Client: My target is thioredoxin from Actinomycetota: MLIGKPGCHLCDDARVVIDQVISQFRQENPAAEISYVEQNILEDEELLRIHHDEIPVLKINGLVHNFWKIDPERFRAALEKLVS

The starting antibody Fv is: VH: EVQLLESGGGLVQPGGSLRLSCAASGFTFSSHVMSWVRQAPGKGLEWVSSIYETGAYIYYADSVKGRFTISRDNSKNTLYLQMNSLRAEDTAVYYCARTGARGDSPPEYLGVWGQGTTVTVSS VL: QAVLTQPASLSASPGASASLTCTLRSGINVGGYSIYWYQQKPGSPPQYLLRYYDDFNKQQGSGVPSRFSGSKDASANAGILLISGLQSEDEADYYCMIITSSGDVFGGGTKLTVL

A model of the two together, with the target as the first chain:
Amino acid sequence: MLIGKPGCHLCDDARVVIDQVISQFRQENPAAEISYVEQNILEDEELLRIHHDEIPVLKINGLVHNFWKIDPERFRAALEKLVS
Amino acid sequence: EVQLLESGGGLVQPGGSLRLSCAASGFTFSSHVMSWVRQAPGKGLEWVSSIYETGAYIYYADSVKGRFTISRDNSKNTLYLQMNSLRAEDTAVYYCARTGARGDSPPEYLGVWGQGTTVTVSS
Amino acid sequence: QAVLTQPASLSASPGASASLTCTLRSGINVGGYSIYWYQQKPGSPPQYLLRYYDDFNKQQGSGVPSRFSGSKDASANAGILLISGLQSEDEADYYCMIITSSGDVFGGGTKLTVL
Repeated sequence: MLIGKPGCHLCDDARVVIDQVISQFRQENPAAEISYVEQNILEDEELLRIHHDEIPVLKINGLVHNFWKIDPERFRAALEKLVS
Repeated sequence: EVQLLESGGGLVQPGGSLRLSCAASGFTFSSHVMSWVRQAPGKGLEWVSSIYETGAYIYYADSVKGRFTISRDNSKNTLYLQMNSLRAEDTAVYYCARTGARGDSPPEYLGVWGQGTTVTVSS
Repeated sequence: QAVLTQPASLSASPGASASLTCTLRSGINVGGYSIYWYQQKPGSPPQYLLRYYDDFNKQQGSGVPSRFSGSKDASANAGILLISGLQSEDEADYYCMIITSSGDVFGGGTKLTVL
């Protein structure tokens, strides 16, 4: 899950990284089931209060993986660990 | 240089009102979350209220809801706190605090503080 | 029970290390929160020190010496501020803080004495 908002440049950058990593991961692991969702922080007052200054927030299975900027190598390694 | 200067504190009776101001300079005021944090004499820090960049989102501590109103005038680089129905337990130094703007690194939450203005609520 | 509990005081020698704890109450897990730390010297406003969520998601405040660092002790449900190589100017009050959906919550503060 990527928590962000419209008009957020870092959120747009994170989406590009996430799309690239997930696309390659699916090619390398065709039997793995992976879902990706986005949450607009402006639609959830609790998320807005907690995460306003640290978006984008990438969560993997409910746990925060990265705030702010996504490291593509660290993200890929986390996905690989889940299927090993 | 980044500066925050609070004013409007003083001595007031219970049930009275005061309006605090925080004059901001040296940064783009409209790009920052602004907060009020207070400290009673000899006590710890207590968050009072925060107002987001445009003023569209405003939050209050339960202890001040319905009595205090935070506002901002981005054209005047000024943060306000209207305090009504004041109580003895509102006696404190009131700090204006700035959270950093978004940029190449994450914002520093409550990263810059003013010197504070003293409010004394006493009969 | 207070949301965040800090010991009222701590003493340590110059050159030693101090470990300041910030314990979350039962029912709130430290692993889900960024722990913010602030320093306040007598007669002055607080100053931001750092934020710690984990080793990959942390921030040192601008101009804050690297001898200040954050960590967590999951078994104690606590955030930790470590100050190594203690100097006399580190004598101050230290506050932890978390952001919750109902507002910002500060700990009661720890007075650090450097003897």

How does it sit?

Consultant: All structures and binding effects here come from computational prediction, not laboratory measurement. Numbering is sequential along each chain; binder residues carry VH or VL, and unlabelled residues are the target's.

VH CDR2 lies against Glu45, Leu48, Arg49 and His52, while VH CDR3 reaches loop residues Asp53, Ile55 and Trp68. VL CDR2 follows the strand from Val64 to Phe67, and VL CDR3 meets the helical Glu46 and Arg49.

Client: VH Tyr109 hydrogen-bonds to Arg49 and rests against Asp53. What does VH Y109R do?

Consultant: It is predicted to strengthen binding, and this design becomes the parent, the basis for further replacements. The arginine forms a salt bridge with Asp53, which probably outweighs the lost hydrogen bond.

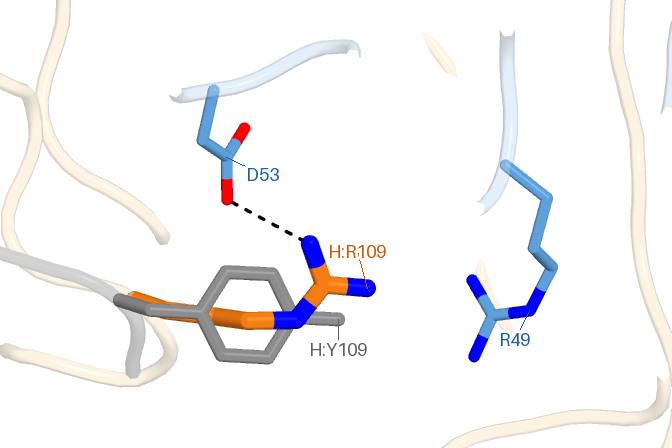
VH Y109R beside Arg49 and Asp53, with the old side chain gray, the new one orange and target residues blue. Dashes in these pictures mark polar contacts in a single prediction; the text counts only contacts that most of the models share.

Client: What about VH Y52H + VL R51Y? VH Tyr52 contacts Leu48 and His52, while the framework residue VL Arg51 only grazes Glu54 and Phe67 in this parent.

Consultant: Computed binding goes down, so the parent stays. The new histidine keeps both neighbors, but VL Tyr51 finds no stable contact. The smaller VH ring or the loss of positive charge near Glu54 could be responsible.

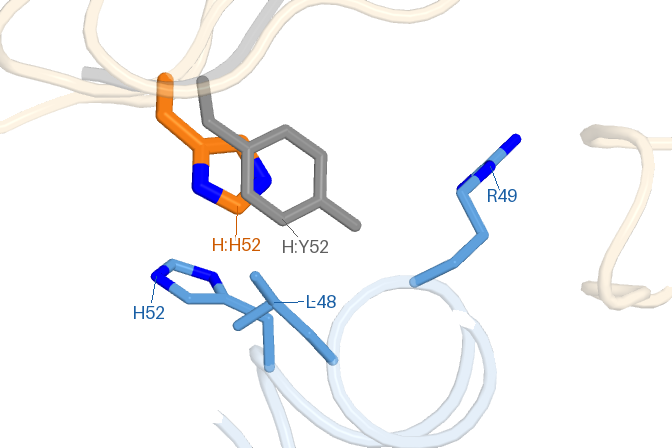
VH Y52H with target Leu48, Arg49 and His52.

Client: And VH T99A + VL Y53H + VL N57Y? VH Thr99 skims Asp53, VL Tyr53 covers Val64 and Phe67, and VL Asn57 hydrogen-bonds to the backbone of His65 and Phe67.

Consultant: Predicted affinity falls sharply, and the design is dropped. No reliable bound arrangement emerges, so there are no new contacts to interpret. A bulky ring may disrupt the amide's pairing with the strand, but that is conjecture.

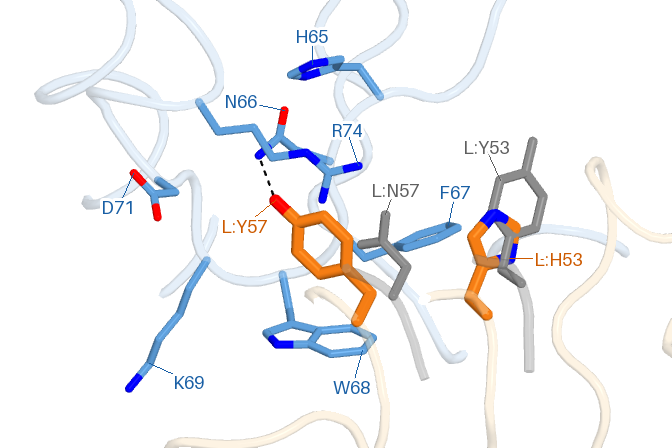
VL N57Y + VL Y53H near His65, Asn66 and Phe67.

Client: Take VH R102L + VH P107N + VL G103E. VH Arg102 bonds to the Ile55 backbone and touches Trp68, VH Pro107 meets Asp53 and Trp68, and VL Gly103 brushes Arg49.

Consultant: This outperforms the parent in silico, and all three carry forward. VH Leu102 nestles among Lys5, Ile41, Leu42, Leu48, His52 and Ile55. VH Asn107 stays against Asp53, and VL Glu103 makes a backbone hydrogen bond with Arg49. Filling that largely hydrophobic pocket plausibly offsets reduced contact with Trp68, though no replacement is isolated here.

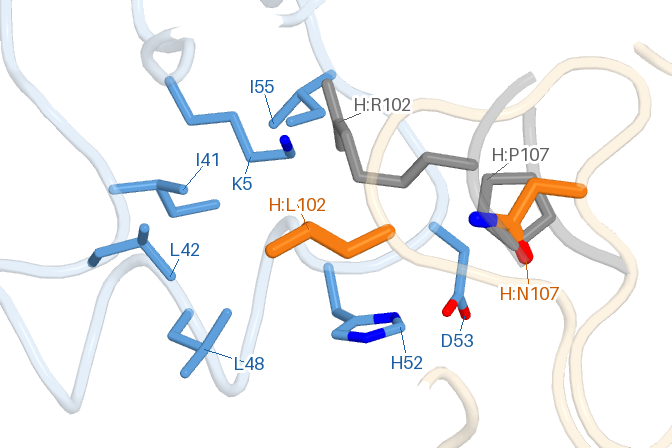
VH R102L + VH P107N near Ile41, Leu42, Leu48, Asp53 and Ile55, with the old binder overlaid on the new pose.

Client: How does VH Y52F + VH N107P + VL E103G fare? VH Tyr52 now touches Leu48, Arg49 and His52; the others revert the residues contacting Asp53 and Arg49.

Consultant: It is computed to be unfavorable and is set aside. Phenylalanine loses Arg49, glycine scarcely reaches it, and proline still meets Asp53. VH Tyr59 also loses its hydrogen bond to Glu45, suggesting a looser hold on that helix.

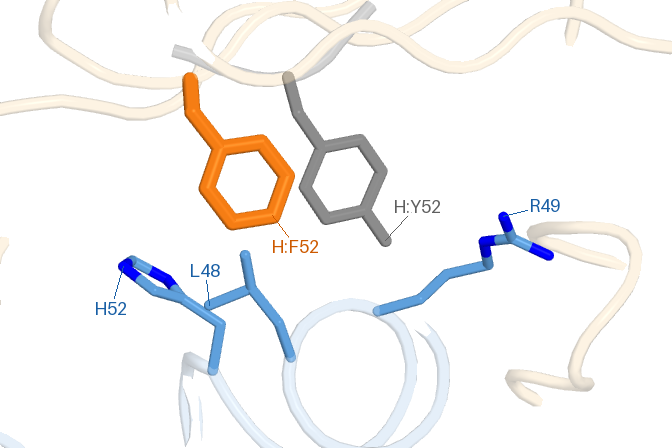
VH Y52F beside Leu48, Arg49 and His52.

Client: What of VL Y53R alone, replacing the ring on Val64 and Phe67?

Consultant: It is predicted to weaken binding, so the tyrosine stays. Arginine keeps Val64 but loses Phe67. This nonpolar patch probably suits a broad aromatic ring better than a flexible, charged chain.

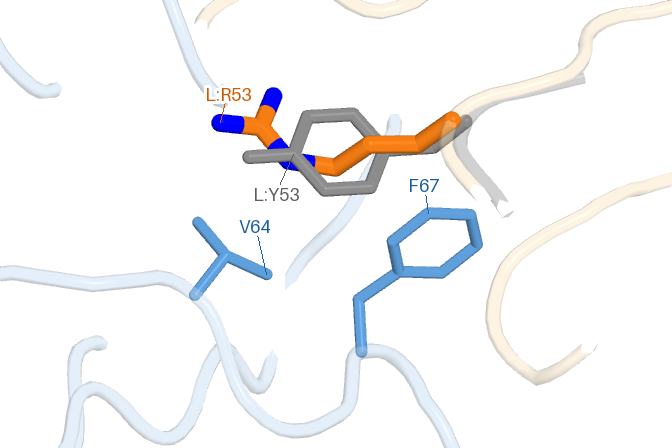
VL Y53R with Val64 and Phe67.

Client: Consider VH L102S + VL N57M + VL S102W. These replace the pocket leucine, the strand-bonding asparagine and a serine that grazes Arg49.

Consultant: Computed binding drops steeply, and none is kept. VH Ser102 hydrogen-bonds with Lys5 and His52 but leaves Ile41, Leu42 and Leu48. Methionine lies along the strand without the hydrogen bonds, and tryptophan hardly engages Arg49. Both the emptier pocket and the lost strand bonds may contribute.

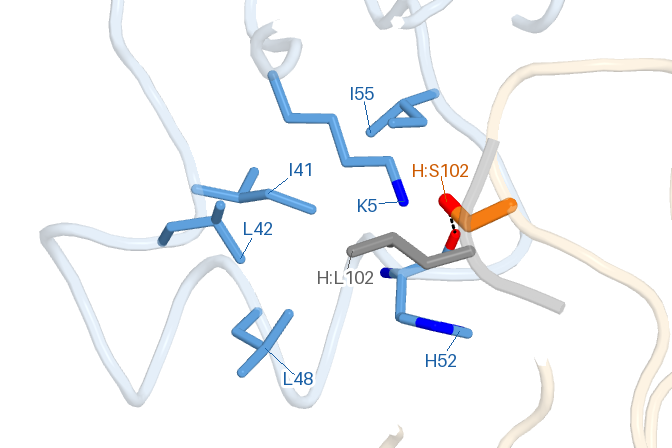
VH L102S amid Lys5, Ile41, Leu42, Leu48, His52 and Ile55.

Client: What happens with VH N107P + VH R109Y? Both current residues touch Asp53, and the arginine forms its salt bridge while close to the similarly charged Arg49.

Consultant: The design underperforms in silico, leaving the parent in place. Both restored residues contact Asp53, but the salt bridge is gone. That pairing seems worth some repulsion from Arg49, although the proline may matter too.

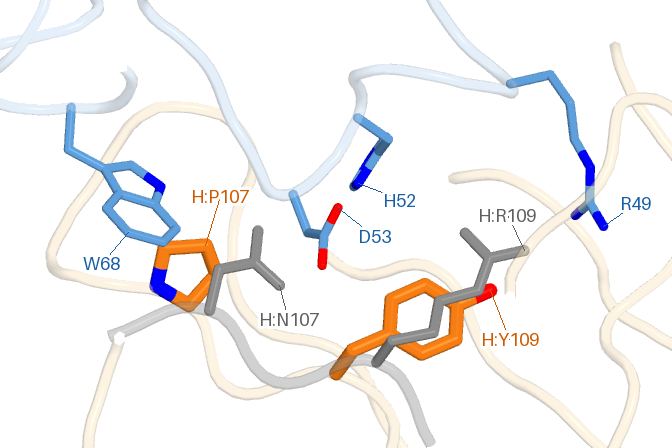
VH R109Y + VH N107P with Arg49, His52, Asp53 and Trp68.

Client: VL Ser102 has only glancing contact with Arg49. What does VL S102D do?

Consultant: Predicted affinity is about the same, so serine remains. Aspartate is equally peripheral and forms no salt bridge. An opposite charge nearby is apparently not enough.

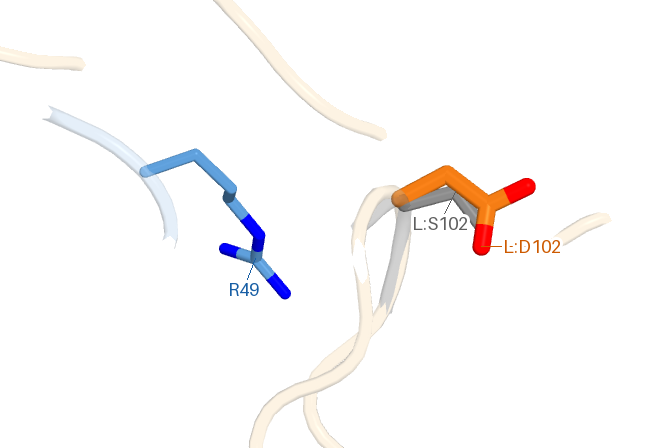
VL S102D beside Arg49.

Client: And VH Y52L + VH R109D, replacing the ring on Leu48, Arg49 and His52 and the charged partner of Asp53?

Consultant: It is computed to be strongly unfavorable and is discarded. Leucine retains only Leu48, and aspartate has no lasting contact. VH Glu53 also loses its bond to His52, and VH Asn107 leaves Asp53. Repulsion from Asp53 may compound the loss of the ring.

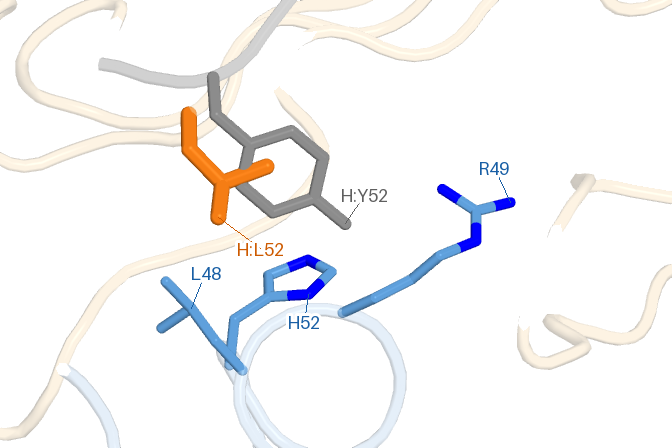
VH Y52L with Leu48, Arg49 and His52.

Client: VL Glu103 has a backbone hydrogen bond with Arg49. What about VL E103D?

Consultant: Computed binding is essentially unchanged, and glutamate stays. Aspartate preserves the bond, as one might expect of an interaction made through the main chain.

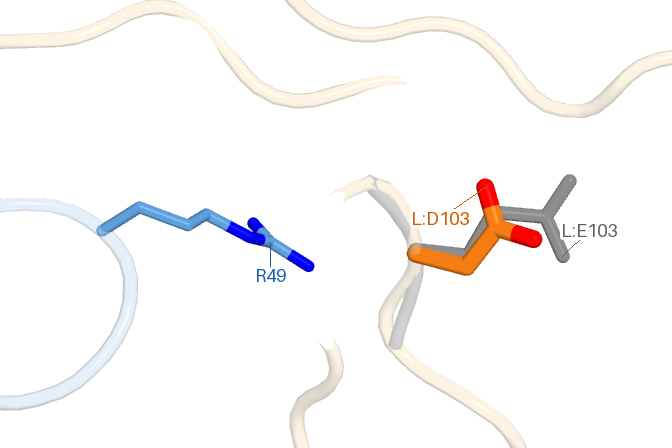
VL E103D next to Arg49.

Client: What does VH L102H do by itself, where leucine sits among Ile41, Leu42, Leu48 and Ile55?

Consultant: Predicted affinity falls, so leucine is retained. Histidine makes no persistent contact with the target. Its flat, polar ring probably fits this aliphatic pocket poorly, and this time the effect traces to one position.

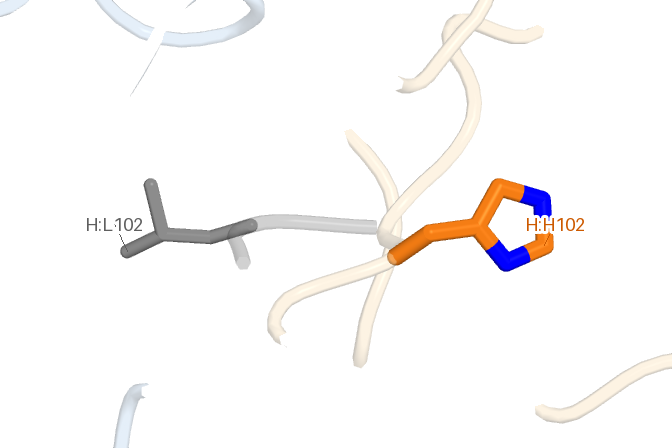
VH L102H, with the old binder overlaid on the new pose and no target residue near enough to draw.

Client: How about VH A101H + VH N107K + VL F56E? VH Ala101 brushes His52, VH Asn107 contacts Asp53, and VL Phe56 leans on Arg74.

Consultant: This underperforms in silico and is not adopted. Histidine only skims His52 and Asp53, and lysine only skims Asp53 and Trp68. Glutamate gains a salt bridge with Arg74, while VL Arg51 loses its bond to the Asp53 backbone. A poorer fit around Asp53 may outweigh the new charge pair.

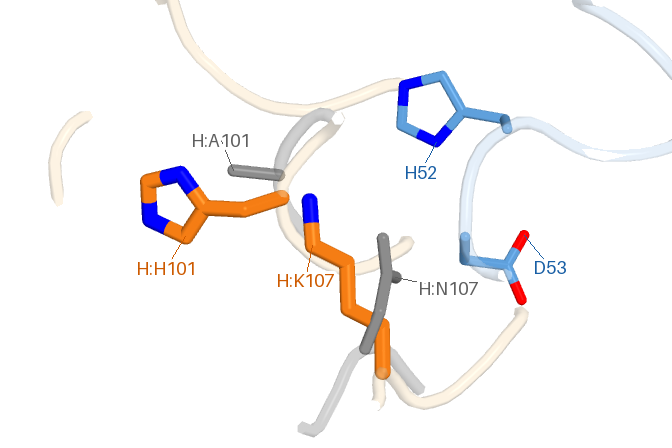
VH N107K + VH A101H near His52 and Asp53.

Client: VL Lys58 just reaches Trp68. What comes of VL K58Y?

Consultant: It performs about like the parent in silico, so lysine stays. Tyrosine also makes only marginal contact, apparently too little to benefit from aromatic packing.

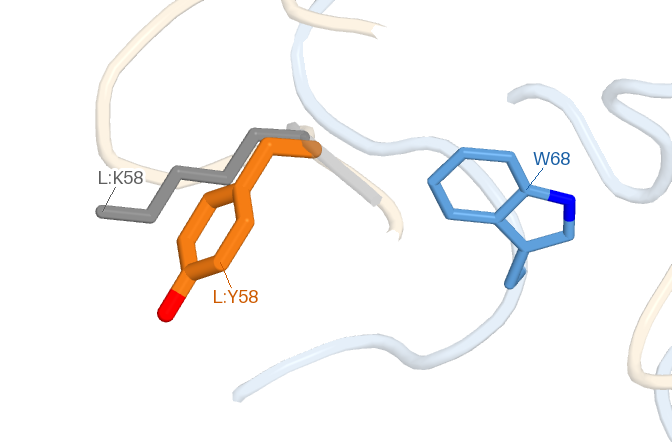
VL K58Y beside Trp68.

Client: And VH S105Y + VL S101I? VH Ser105 lightly touches Leu10, as VL Ser101 does Arg49 and Ile50.

Consultant: Predicted affinity rises, making this the parent. Tyrosine spreads over Leu10, Trp68 and Lys69. Isoleucine settles against Glu46 and Arg49, adding a backbone hydrogen bond with the latter. Both seem to cover surface the small serines leave open, though their shares cannot be separated.

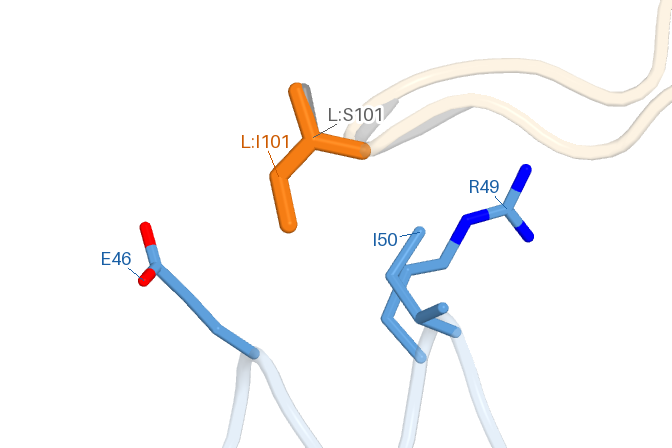
VL S101I with Glu46, Arg49 and Ile50.

Client: Take VH Y52L + VH L102R + VL S34N. VH Tyr52 contacts Leu48 and His52, VH Leu102 fills the pocket, and VL Ser34 hydrogen-bonds to Glu54.

Consultant: It is predicted to weaken binding greatly, so the parent stands. VH Leu52 loses His52. VH Arg102 gives up the hydrophobic contacts and sits near the positive Lys5. VL Asn34 still bonds to Glu54, making the VH replacements the likelier causes.

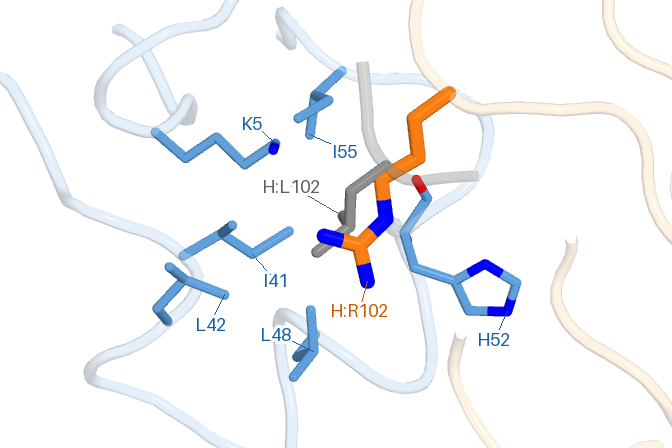
VH L102R with Lys5, Ile41, Leu42, Leu48, His52 and Ile55.

Client: What about VL Y53H + VL N57L + VL E103G? The current residues respectively cover Val64 and Phe67, bond to the strand backbone, and bond with Arg49.

Consultant: Computed binding goes far down, and the design is dropped. Histidine loses Val64. Leucine touches Asn66 and Phe67 but cannot supply the amide's hydrogen bonds. Glycine keeps its backbone bond with Arg49, so the strand changes look more suspect, although bonds from VL Ser34 and VL Ile101 also disappear.

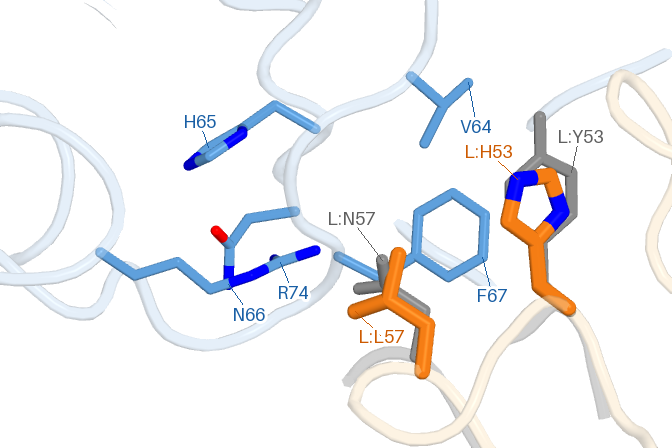
VL N57L + VL Y53H near Val64, His65, Asn66 and Phe67.

Client: And VL N57R + VL S102R? The asparagine bonds to the backbone of His65 and Phe67, and the serine grazes Arg49.

Consultant: This underperforms by a wide margin in silico, and neither is kept. VL Arg57 bonds to the Val64 backbone instead and approaches the positive Arg74, while VL Arg102 stays peripheral. Losing the original bonds and adding repulsion could explain the result.

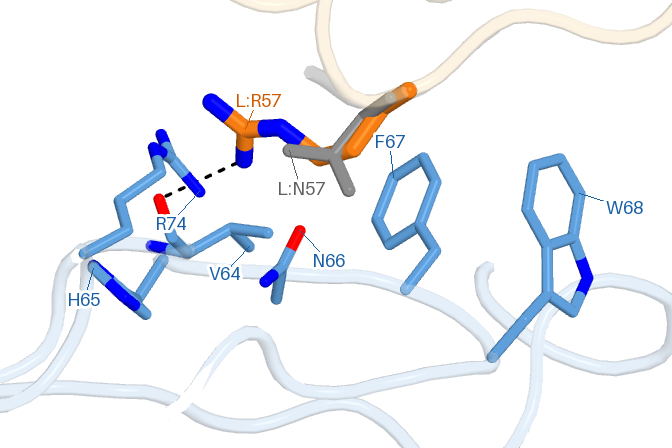
VL N57R with Val64, His65, Phe67 and Arg74.

Client: Which design is best overall?

Consultant: The one carrying VH R102L + VH S105Y + VH P107N + VH Y109R + VL S101I + VL G103E. It is predicted to bind far better than the start, with a confidently modelled interface. Its sequence is: VH: EVQLLESGGGLVQPGGSLRLSCAASGFTFSSHVMSWVRQAPGKGLEWVSSIYETGAYIYYADSVKGRFTISRDNSKNTLYLQMNSLRAEDTAVYYCARTGALGDYPNERLGVWGQGTTVTVSS VL: QAVLTQPASLSASPGASASLTCTLRSGINVGGYSIYWYQQKPGSPPQYLLRYYDDFNKQQGSGVPSRFSGSKDASANAGILLISGLQSEDEADYYCMIITISEDVFGGGTKLTVL

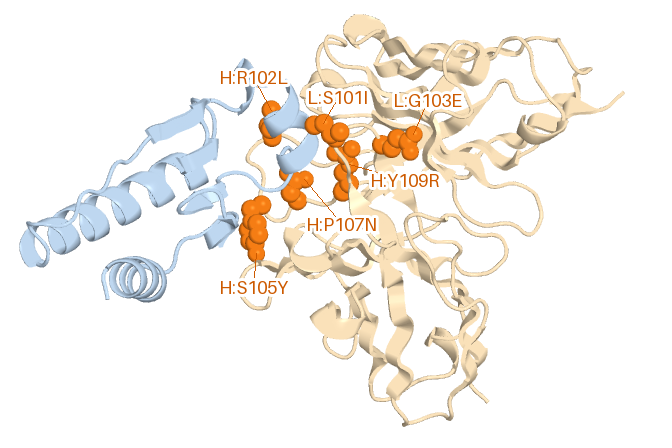
The whole final complex, with the target pale blue, the binder pale orange and side chains that differ from the start as orange spheres.

Client: So what does this target want from a binder?

Consultant: The predictions favor an aliphatic side chain, VH Leu102, in the pocket lined by Ile41, Leu42, Leu48 and Ile55. They favor a positive one, VH Arg109, against Asp53, and an aromatic one, VL Tyr53, over Val64 and Phe67. Single replacements support each of these.

With less certainty, because the evidence comes from combined replacements, they favor the amide of VL Asn57 bonding to the strand backbone, VH Tyr52 on Leu48 and His52, and VH Asn107 beside Asp53. The same holds for the bulk of VH Tyr105 at Leu10 and Trp68, and of VL Ile101 at Glu46 and Arg49. There is some latitude at the edges, where VL K58Y, VL S102D and VL E103D each leave computed binding about level.

They argue against polar or charged residues in the pocket, an acid facing Asp53, smaller substitutes for VH Tyr52 or VL Tyr53, and trading the hydrogen bonds of VL Asn57 for bulk.